# A minibinder for a bacterial SCP2 domain-containing protein

The binder covered a mostly helical surface of a bacterial SCP2 domain-containing protein, where nonpolar side chains lay among charged ones. The 89-residue minibinder met it with a helix and two strands.

Target sequence: MKANTEDYLRELKLLAHHLQEEHGQALRELKSPILLTVELPNGQMEHFLISQEGINHTPKPLQVEDRIVLNYKDLIRVIEKPSRLLRYILEGRVKIYGNYKRVLSAIEKVF

Starting binder sequence: MSMKTYEITVEAKYKTGKGEKKTERFSHIVELPDSDEEAQTYFDLRSNLAKKYGKHLVKENELKPEDVEIKVTLKPEEGPALVRRIRLN

Predicted starting complex, target first:
């Protein structure tokens, strides 16, 4: 049996809570929010707003200039081994939109 | 703002402990604002990421830094490409 959408979203919310606790200083340094979009295995998109206030689920894709997009499996693999993020960005598996300079610089500071 | 299309390529060449040569190549299309400053800034940031990847290769494969060569290219559809060779030592 495969996990349903609610199970995926629950896991993502727990991961978001963990990540905001681990990277609080980097979040406080953000100049503007970044929208994280995760494609679930069923094709649905879930969005998280990364800001100085944390990493919070949002049911609507907000009009945020800076976006990071990746699928659920790749996100889980990055969380398991953060060094994968660099490879996935180089491969184009992780998509970055908007102010590339700001987004890439923020990513560089975390890794 | 006017946008311009580029191909960003990262090529990592290295030797394993047994002397086996390996090449990894990552390439994809990106659209950036059409200005030399934007292209150079993006290229510098991607080069920094590529260098970090090279350091990761050294650590994970127990390589000597001098055995890893990274080449980064940002190529527009027309005009000269930006090219950088990165050493880790």
């Amino acid at each position: 049996m495969k996990a349903n959408t609610e199970d995926y979203l629950r896991e993502l919310k727990l991961l978001a809570h963990h990540l905001q606790e681990e990277h609080g200083q980097a979040l406080r340094e953000l100049k503007s929010p970044i929208l994280l979009t995760v494609e679930l295995p069923n094709g649905q998109m879930e969005h998280f707003l990364i800001s100085q206030e944390g990493i919070n689920h949002t049911p609507k894709p907000l009009q945020v200039e800076d976006r990071i997009v990746l699928n659920y499996k790749d996100l889980i693999r990055v969380i398991e081994k953060p060094s994968r993020l660099l490879r996935y960005i180089l491969e184009g598996r992780v998509k970055i939109y908007g102010n590339y300079k700001r987004v890439l610089s923020a990513i560089e500071k975390v890794f | 703002m006017s946008m311009k299309t580029y191909e960003i390529t990262v090529e990592a060449k290295y030797k394993t402990g047994k002397g086996e040569k390996k090449t990894e190549r990552f390439s994809h299309i990106v659209e950036l604002p059409d200005s030399d400053e934007e292209a150079q800034t993006y290229f510098d940031l991607r080069s920094n990421l590529a260098k970090k990847y090279g350091k990761h290769l050294v650590k994970e494969n127990e390589l000597k830094p001098e055995d890893v060569e990274i080449k980064v290219t940002l190529k527009p559809e027309e005009g000269p490409a930006l090219v950088r060779r990165i050493r880790l030592n």

All structures and binding effects described here were inferred by computation, not observed in experiments. Each variant was compared with the parent sequence, the best design up to that point. Mutations always refer to the binder.

## 1. Glu38Asp

Glu38Asp, in the binder's helix, was predicted to stabilize the complex. The shorter acid kept the salt bridge to target Lys101 and added hydrogen bonds to target Tyr100, which may have helped in this background. The mutation was carried forward.

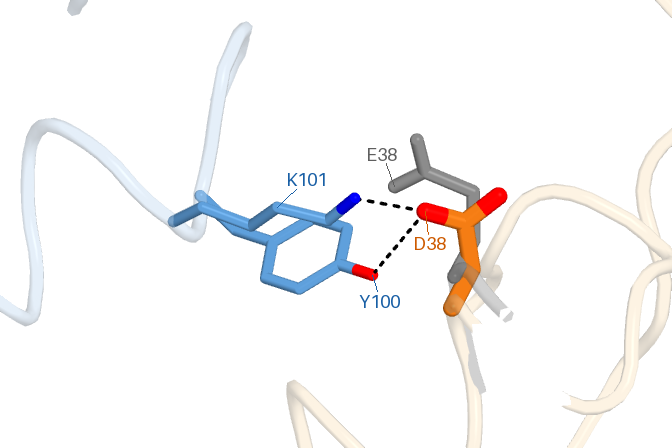
Glu38Asp, with the old side chain gray, the new one orange, and target Tyr100 and Lys101 blue. Throughout, dashed lines are the polar contacts of just the one model drawn; the text follows the consensus of the predictions, so the two can differ.

## 2. Phe26Tyr

Phe26Tyr, on the second strand, scored below the parent sequence. Both rings lay against target Arg87, Leu90 and Glu91, but binder Glu24 and Tyr53 lost their polar links to Arg87. The added hydroxyl may have disturbed that arginine's surroundings.

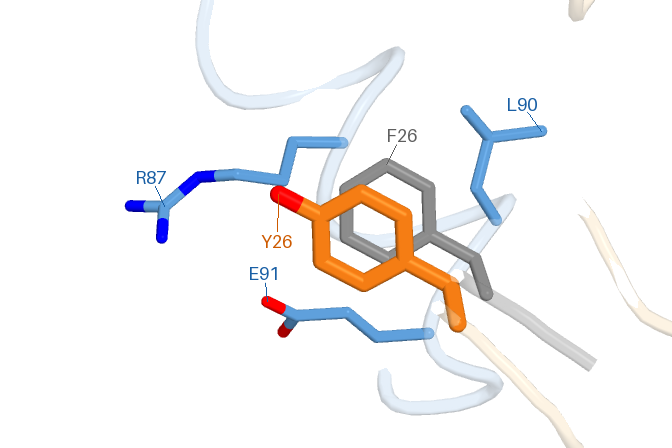
Phe26Tyr beside target Arg87, Leu90 and Glu91.

## 3. Lys55Glu

Lys55Glu, a charge reversal in the helix, was expected to hurt binding. Neither side chain touched the target consistently, so the contacts did not explain the result.

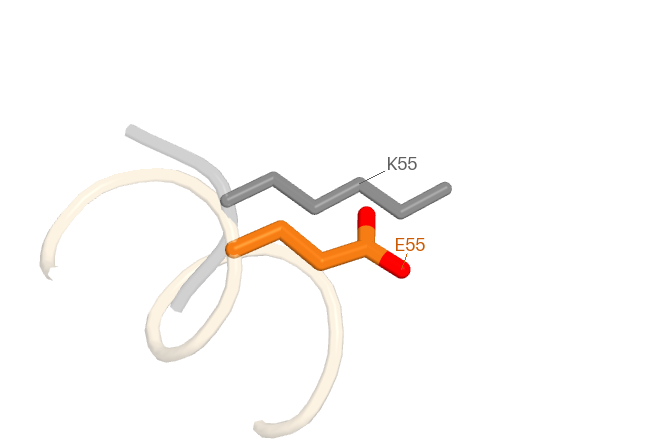
Lys55Glu, with no target residue near enough to draw.

## 4. Ser27Ile/Arg46Met

Ser27Ile/Arg46Met was strongly favored by the calculation, and both mutations were retained. In the helix, a hydrogen bond from Arg46 to the backbone of target Ile89 gave way to methionine packing against target Ile89 and Leu90. Binder Ala50 also reached that leucine, while strand position 27 only grazed the target before and after. A better nonpolar match was a plausible cause, but neither mutation was tested alone.

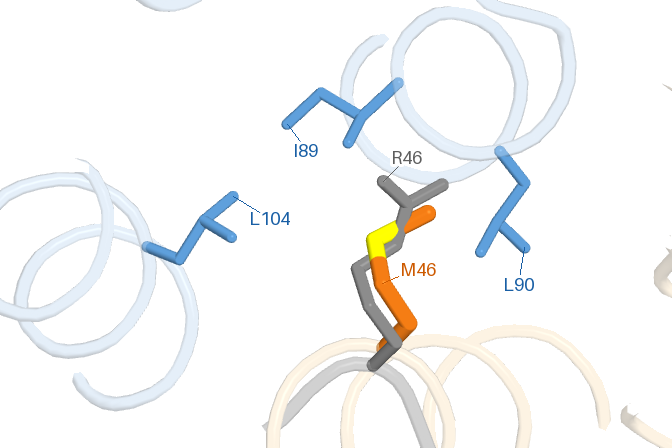
Arg46Met beside target Ile89, Leu90 and Leu104.

## 5. Leu32Tyr/Glu60Tyr

Leu32Tyr/Glu60Tyr was a much poorer predicted binder and could not be placed reliably on the target. In the parent sequence, Leu32 on the second strand touched target Tyr100, and Glu60 in the helix made polar bonds to target Lys81 and Ser83. Either bulky ring might have disrupted the fit.

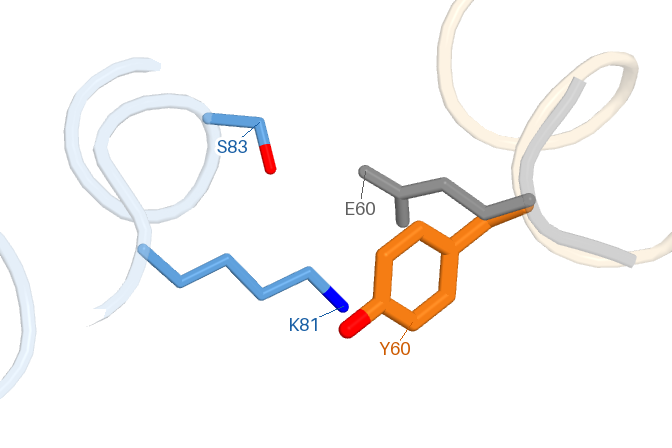
Glu60Tyr near target Lys81 and Ser83, with the variant superimposed on the earlier pose.

## 6. His28Arg/Glu60Gln

His28Arg/Glu60Gln scored far below the parent sequence. On the second strand, arginine lacked histidine's hydrogen bonds to the backbone of target Leu90 and Gly92. Neutral Gln60 gave up the salt bridge to target Lys81 and the hydrogen bond to target Ser83. The two effects could not be separated.

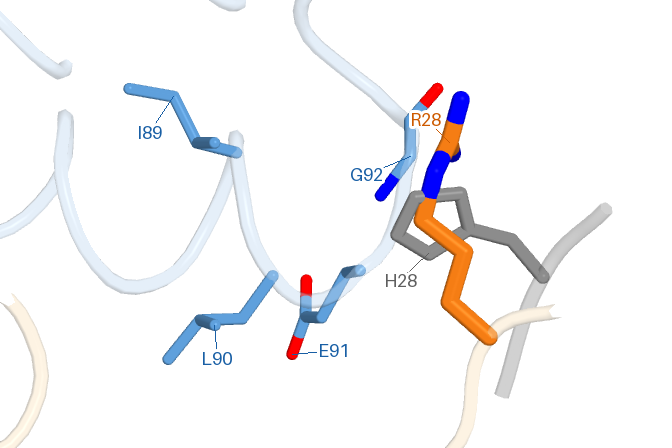
His28Arg beside target Ile89, Leu90, Glu91 and Gly92.

## 7. Leu49Asn/His56Phe

The helix mutations Leu49Asn/His56Phe were predicted to destabilize the complex greatly. Position 49 traded packing against target Glu108 for a hydrogen bond to target Tyr100, and position 56 lost touch with target Leu86. Binder Asp38 also lost its salt bridge. The new hydrogen bond apparently could not offset these losses.

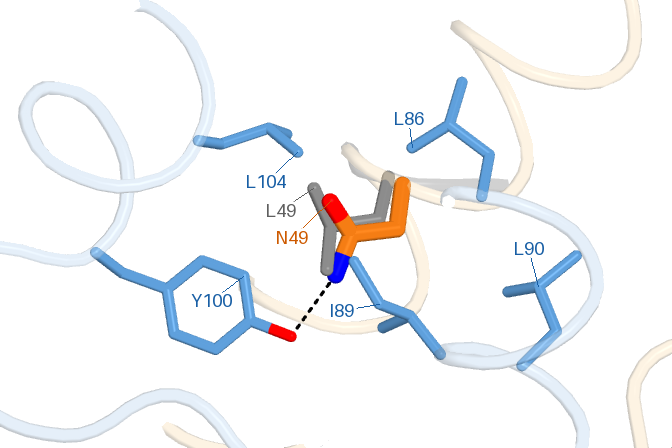
Leu49Asn among target Leu86, Ile89, Leu90, Tyr100 and Leu104, with the old binder overlaid on the new pose.

## 8. Met46Asn/Ala50Ile

Met46Asn/Ala50Ile was strongly disfavored by the calculation, which found no dependable binding orientation. Both helix positions had rested against target Leu90. A polar amide may have suited that nonpolar patch poorly, or the larger isoleucine may have crowded it.

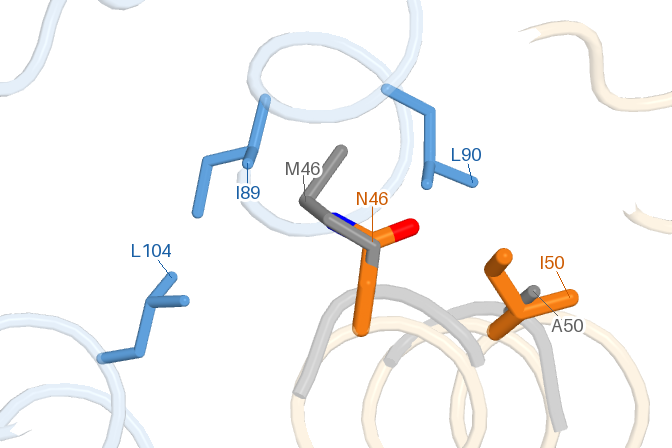
Met46Asn/Ala50Ile near target Ile89, Leu90 and Leu104.

## 9. Tyr53Phe

Tyr53Phe, in the helix, scored about level with the parent sequence and was not adopted. The ring's contacts moved from target Arg87 and Leu90 to target Ser83, Leu86 and Phe111. The hydroxyl appeared dispensable, with one packing arrangement replacing another.

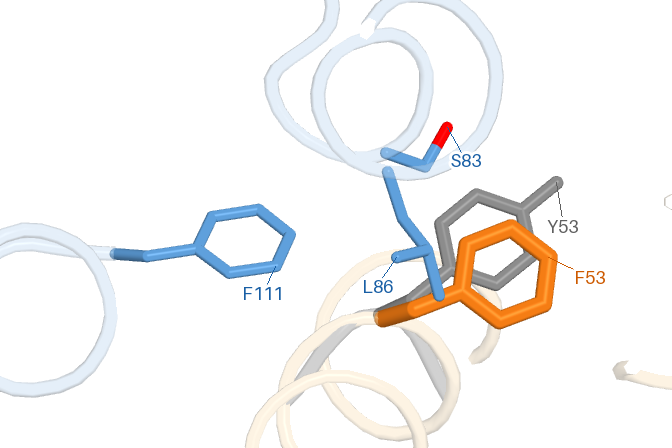
Tyr53Phe beside target Ser83, Leu86 and Phe111, with the old binder overlaid on the new pose.

## 10. Tyr53Leu

Tyr53Leu was expected to hurt binding substantially. Leucine still touched target Arg87 and Leu90, but binder Ala50 parted from target Leu90 and binder His56 from target Leu86. The branched side chain may have unsettled its neighbors' packing.

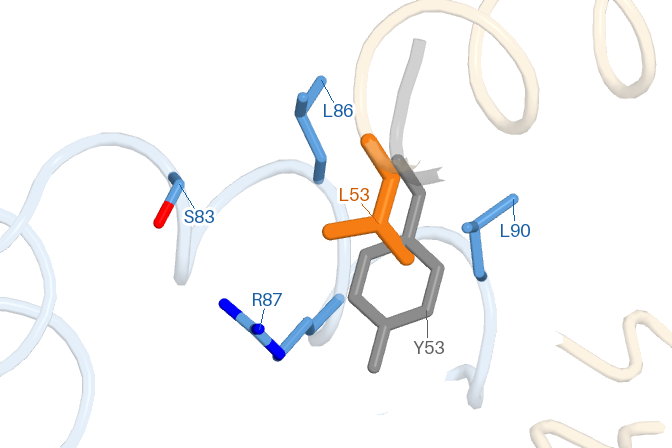
Tyr53Leu among target Ser83, Leu86, Arg87 and Leu90.

## 11. Glu24Asp/Leu45Ser

Glu24Asp/Leu45Ser was a far poorer predicted binder. On the second strand, Asp24 lost the salt bridge to target Arg87. In the helix, Leu45 had spanned target Lys101, Leu104 and Ser105, whereas serine reached only Leu104. Either shortening could have been responsible.

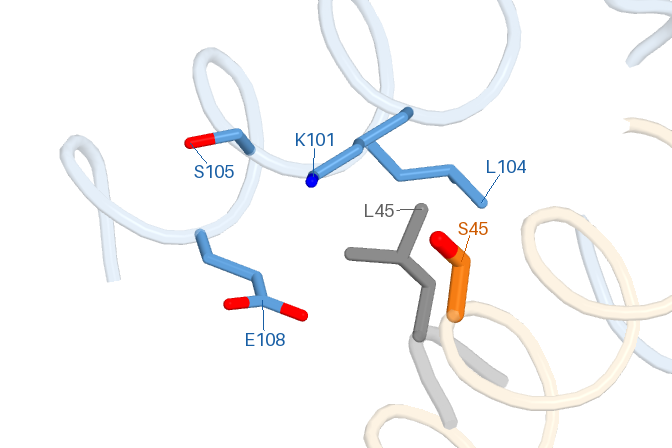
Leu45Ser beside target Lys101, Leu104, Ser105 and Glu108.

## 12. His28Met

His28Met was expected to help binding and entered the parent sequence. This strand position gave up its hydrogen bonds to the target backbone and settled against target Leu90. Binder Val10 gained contact with target Leu86, and binder Leu49 with target Ile107 and Phe111. The new nonpolar packing seemed to outweigh the lost contacts.

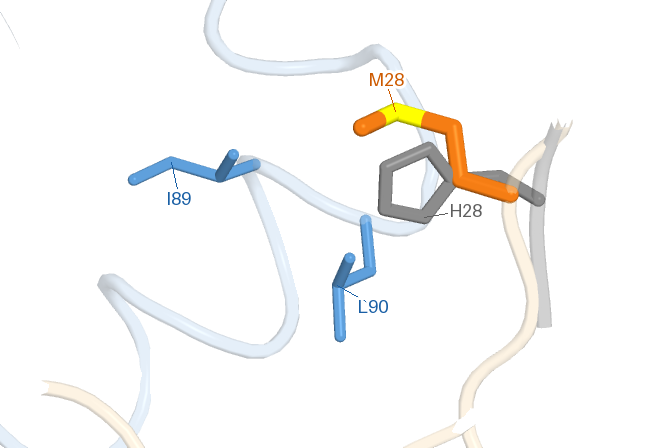
His28Met beside target Ile89 and Leu90, with the old binder overlaid on the new pose.

## 13. Ile8Phe/Asp38Lys

Ile8Phe/Asp38Lys was predicted to destabilize the complex severely. Position 8, on the first strand, only brushed target Leu90 in either form. Position 38 lost its links to target Tyr100 and Lys101, and the binder shifted. Repulsion between the lysines was a plausible cause, although Phe8 could have contributed.

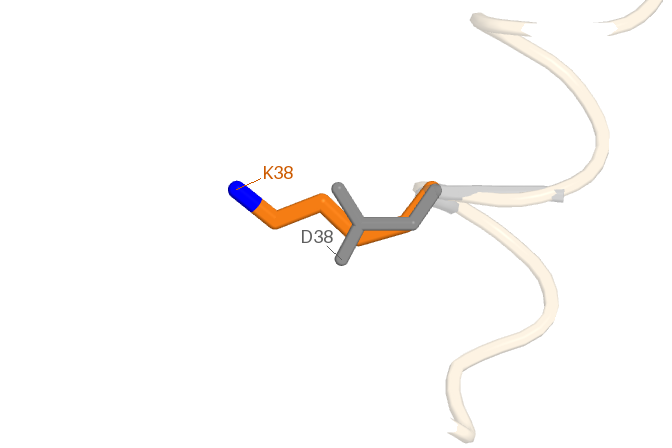
Asp38Lys, with the old binder overlaid on the new pose and no target residue near enough to draw.

## 14. His56Val

His56Val scored far below the parent sequence. Histidine had nestled against target Pro82, Ser83 and Phe111 and hydrogen-bonded to the backbone of the last; valine kept only the serine contact. It was probably too short to span the site, and its branching generally suits helices poorly.

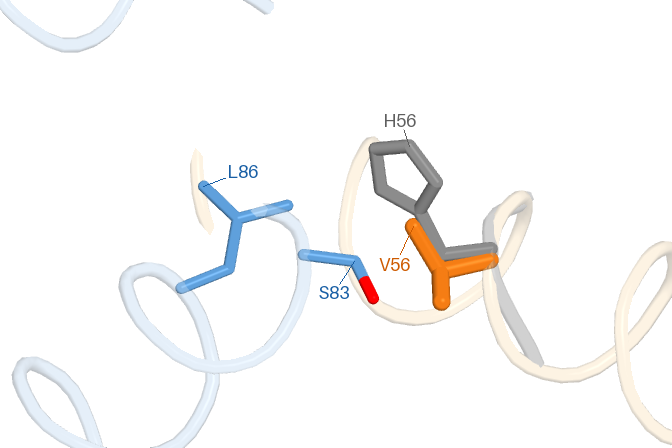
His56Val beside target Ser83 and Leu86, with the old binder overlaid on the new pose.

## 15. Asp38Glu

The reversion Asp38Glu left predicted binding essentially unchanged, and aspartate stayed. Glutamate preserved the salt bridge to target Lys101 without the hydrogen bonds to target Tyr100. In this later background, those bonds apparently added little.

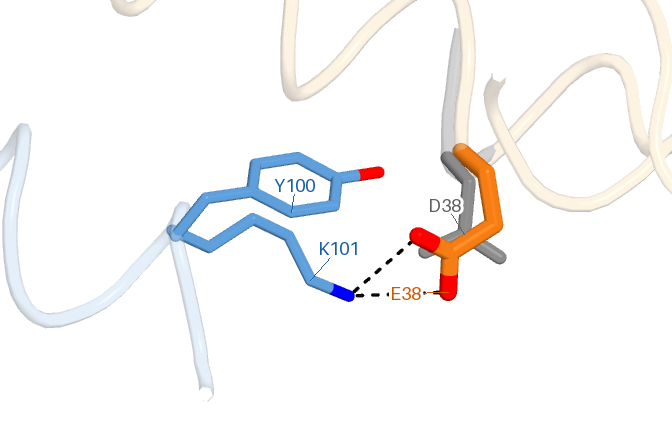
Asp38Glu beside target Tyr100 and Lys101.

## 16. Phe26Asp

Phe26Asp was heavily disfavored by the calculation, and the binder's placement became uncertain. The ring had covered target Arg87 and Leu90. A small acid probably sacrificed that packing while putting charge beside a nonpolar side chain.

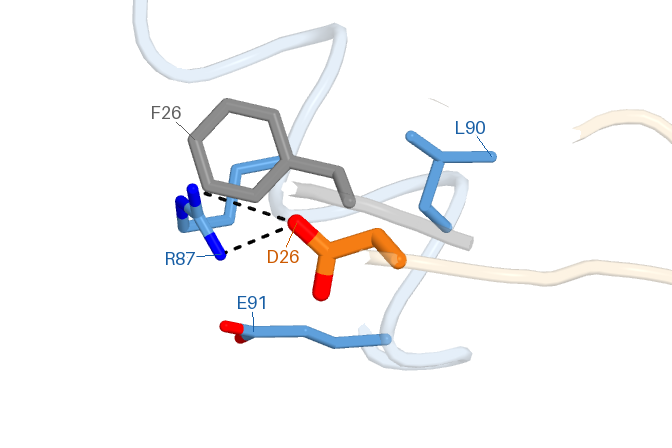
Phe26Asp near target Arg87, Leu90 and Glu91.

## 17. Glu60Trp

Glu60Trp was a much poorer predicted binder. Tryptophan still lay against target Lys81 and Ser83 but lacked glutamate's hydrogen bonds to the serine's side chain and backbone. Bulk seemed a poor substitute for polar pairing here.

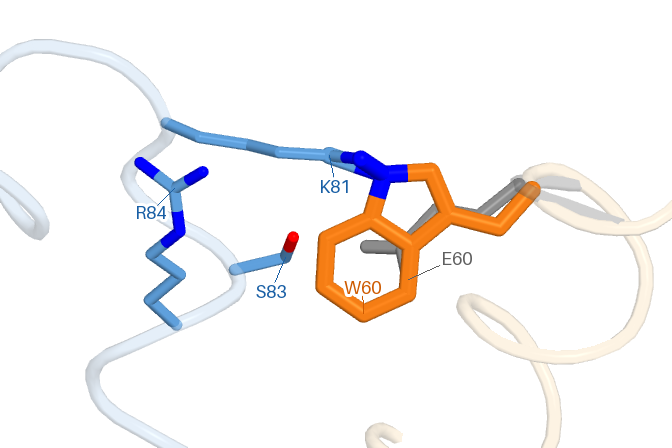
Glu60Trp beside target Lys81, Ser83 and Arg84, with the old binder overlaid on the new pose.

## 18. Tyr53Ser

Tyr53Ser scored about the same as the parent sequence and was not kept. Serine maintained contact with target Leu86 and hydrogen-bonded to the backbone of target Ser83, perhaps compensating for the missing ring.

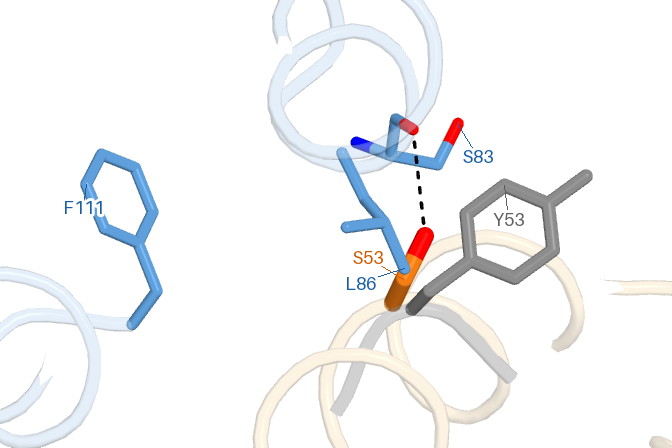
Tyr53Ser beside target Ser83, Leu86 and Phe111.

## 19. Leu32Met/Asn48His

Leu32Met/Asn48His was expected to hurt binding greatly and gave no trustworthy model of the complex. Leu32 on the strand had touched target Tyr100, and Asn48 in the helix had touched target Glu108. These contacts did not reveal which mutation mattered.

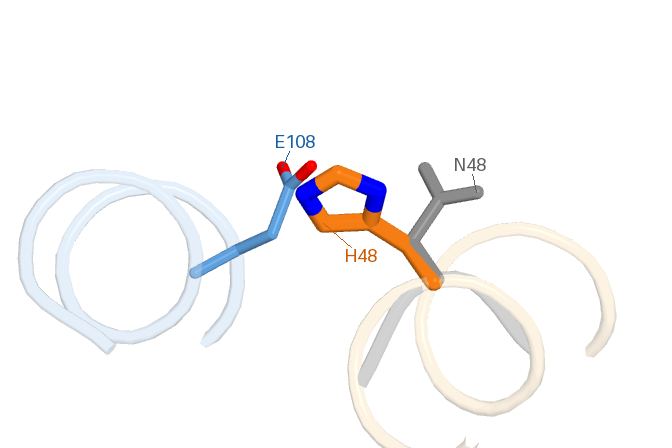
Asn48His near target Glu108, with the variant superimposed on the earlier pose.

## The resulting design

The best design came from variant 12 and carried Ser27Ile/His28Met/Glu38Asp/Arg46Met. It scored far above the starting binder, and its interface was predicted with confidence.

Final binder sequence: MSMKTYEITVEAKYKTGKGEKKTERFIMIVELPDSDEDAQTYFDLMSNLAKKYGKHLVKENELKPEDVEIKVTLKPEEGPALVRRIRLN

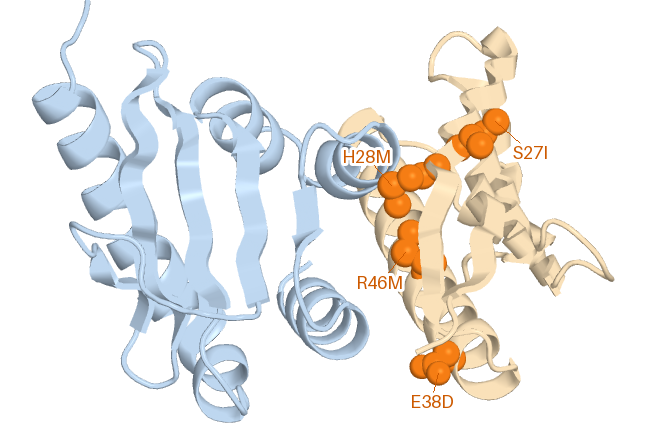
The final complex, with the target pale blue, the binder pale orange and the mutated side chains as orange spheres.

## What the target favored

The predictions favored nonpolar cover over target Leu90, supplied by binder Val10, Phe26, Met28 and Met46. Binder Leu32, Tyr42, Leu45 and Leu49 extended the packing along the target from Tyr100 to Phe111, although none of these four was tested alone.

Polar residues were favored toward the ends of the binder's helix: either acid at position 38 facing target Lys101, histidine at 56 reaching target Phe111, and glutamate at 60 hydrogen-bonding to target Ser83. Binder position 53 accepted tyrosine, phenylalanine or serine in the backgrounds tried, but not leucine.

The calculations argued against tyrosine and especially aspartate at binder position 26, glutamate at 55, valine at 56 and tryptophan at 60. Paired mutations also cautioned, less directly, against positive charge at 38 and small polar side chains at 45, 46 and 49.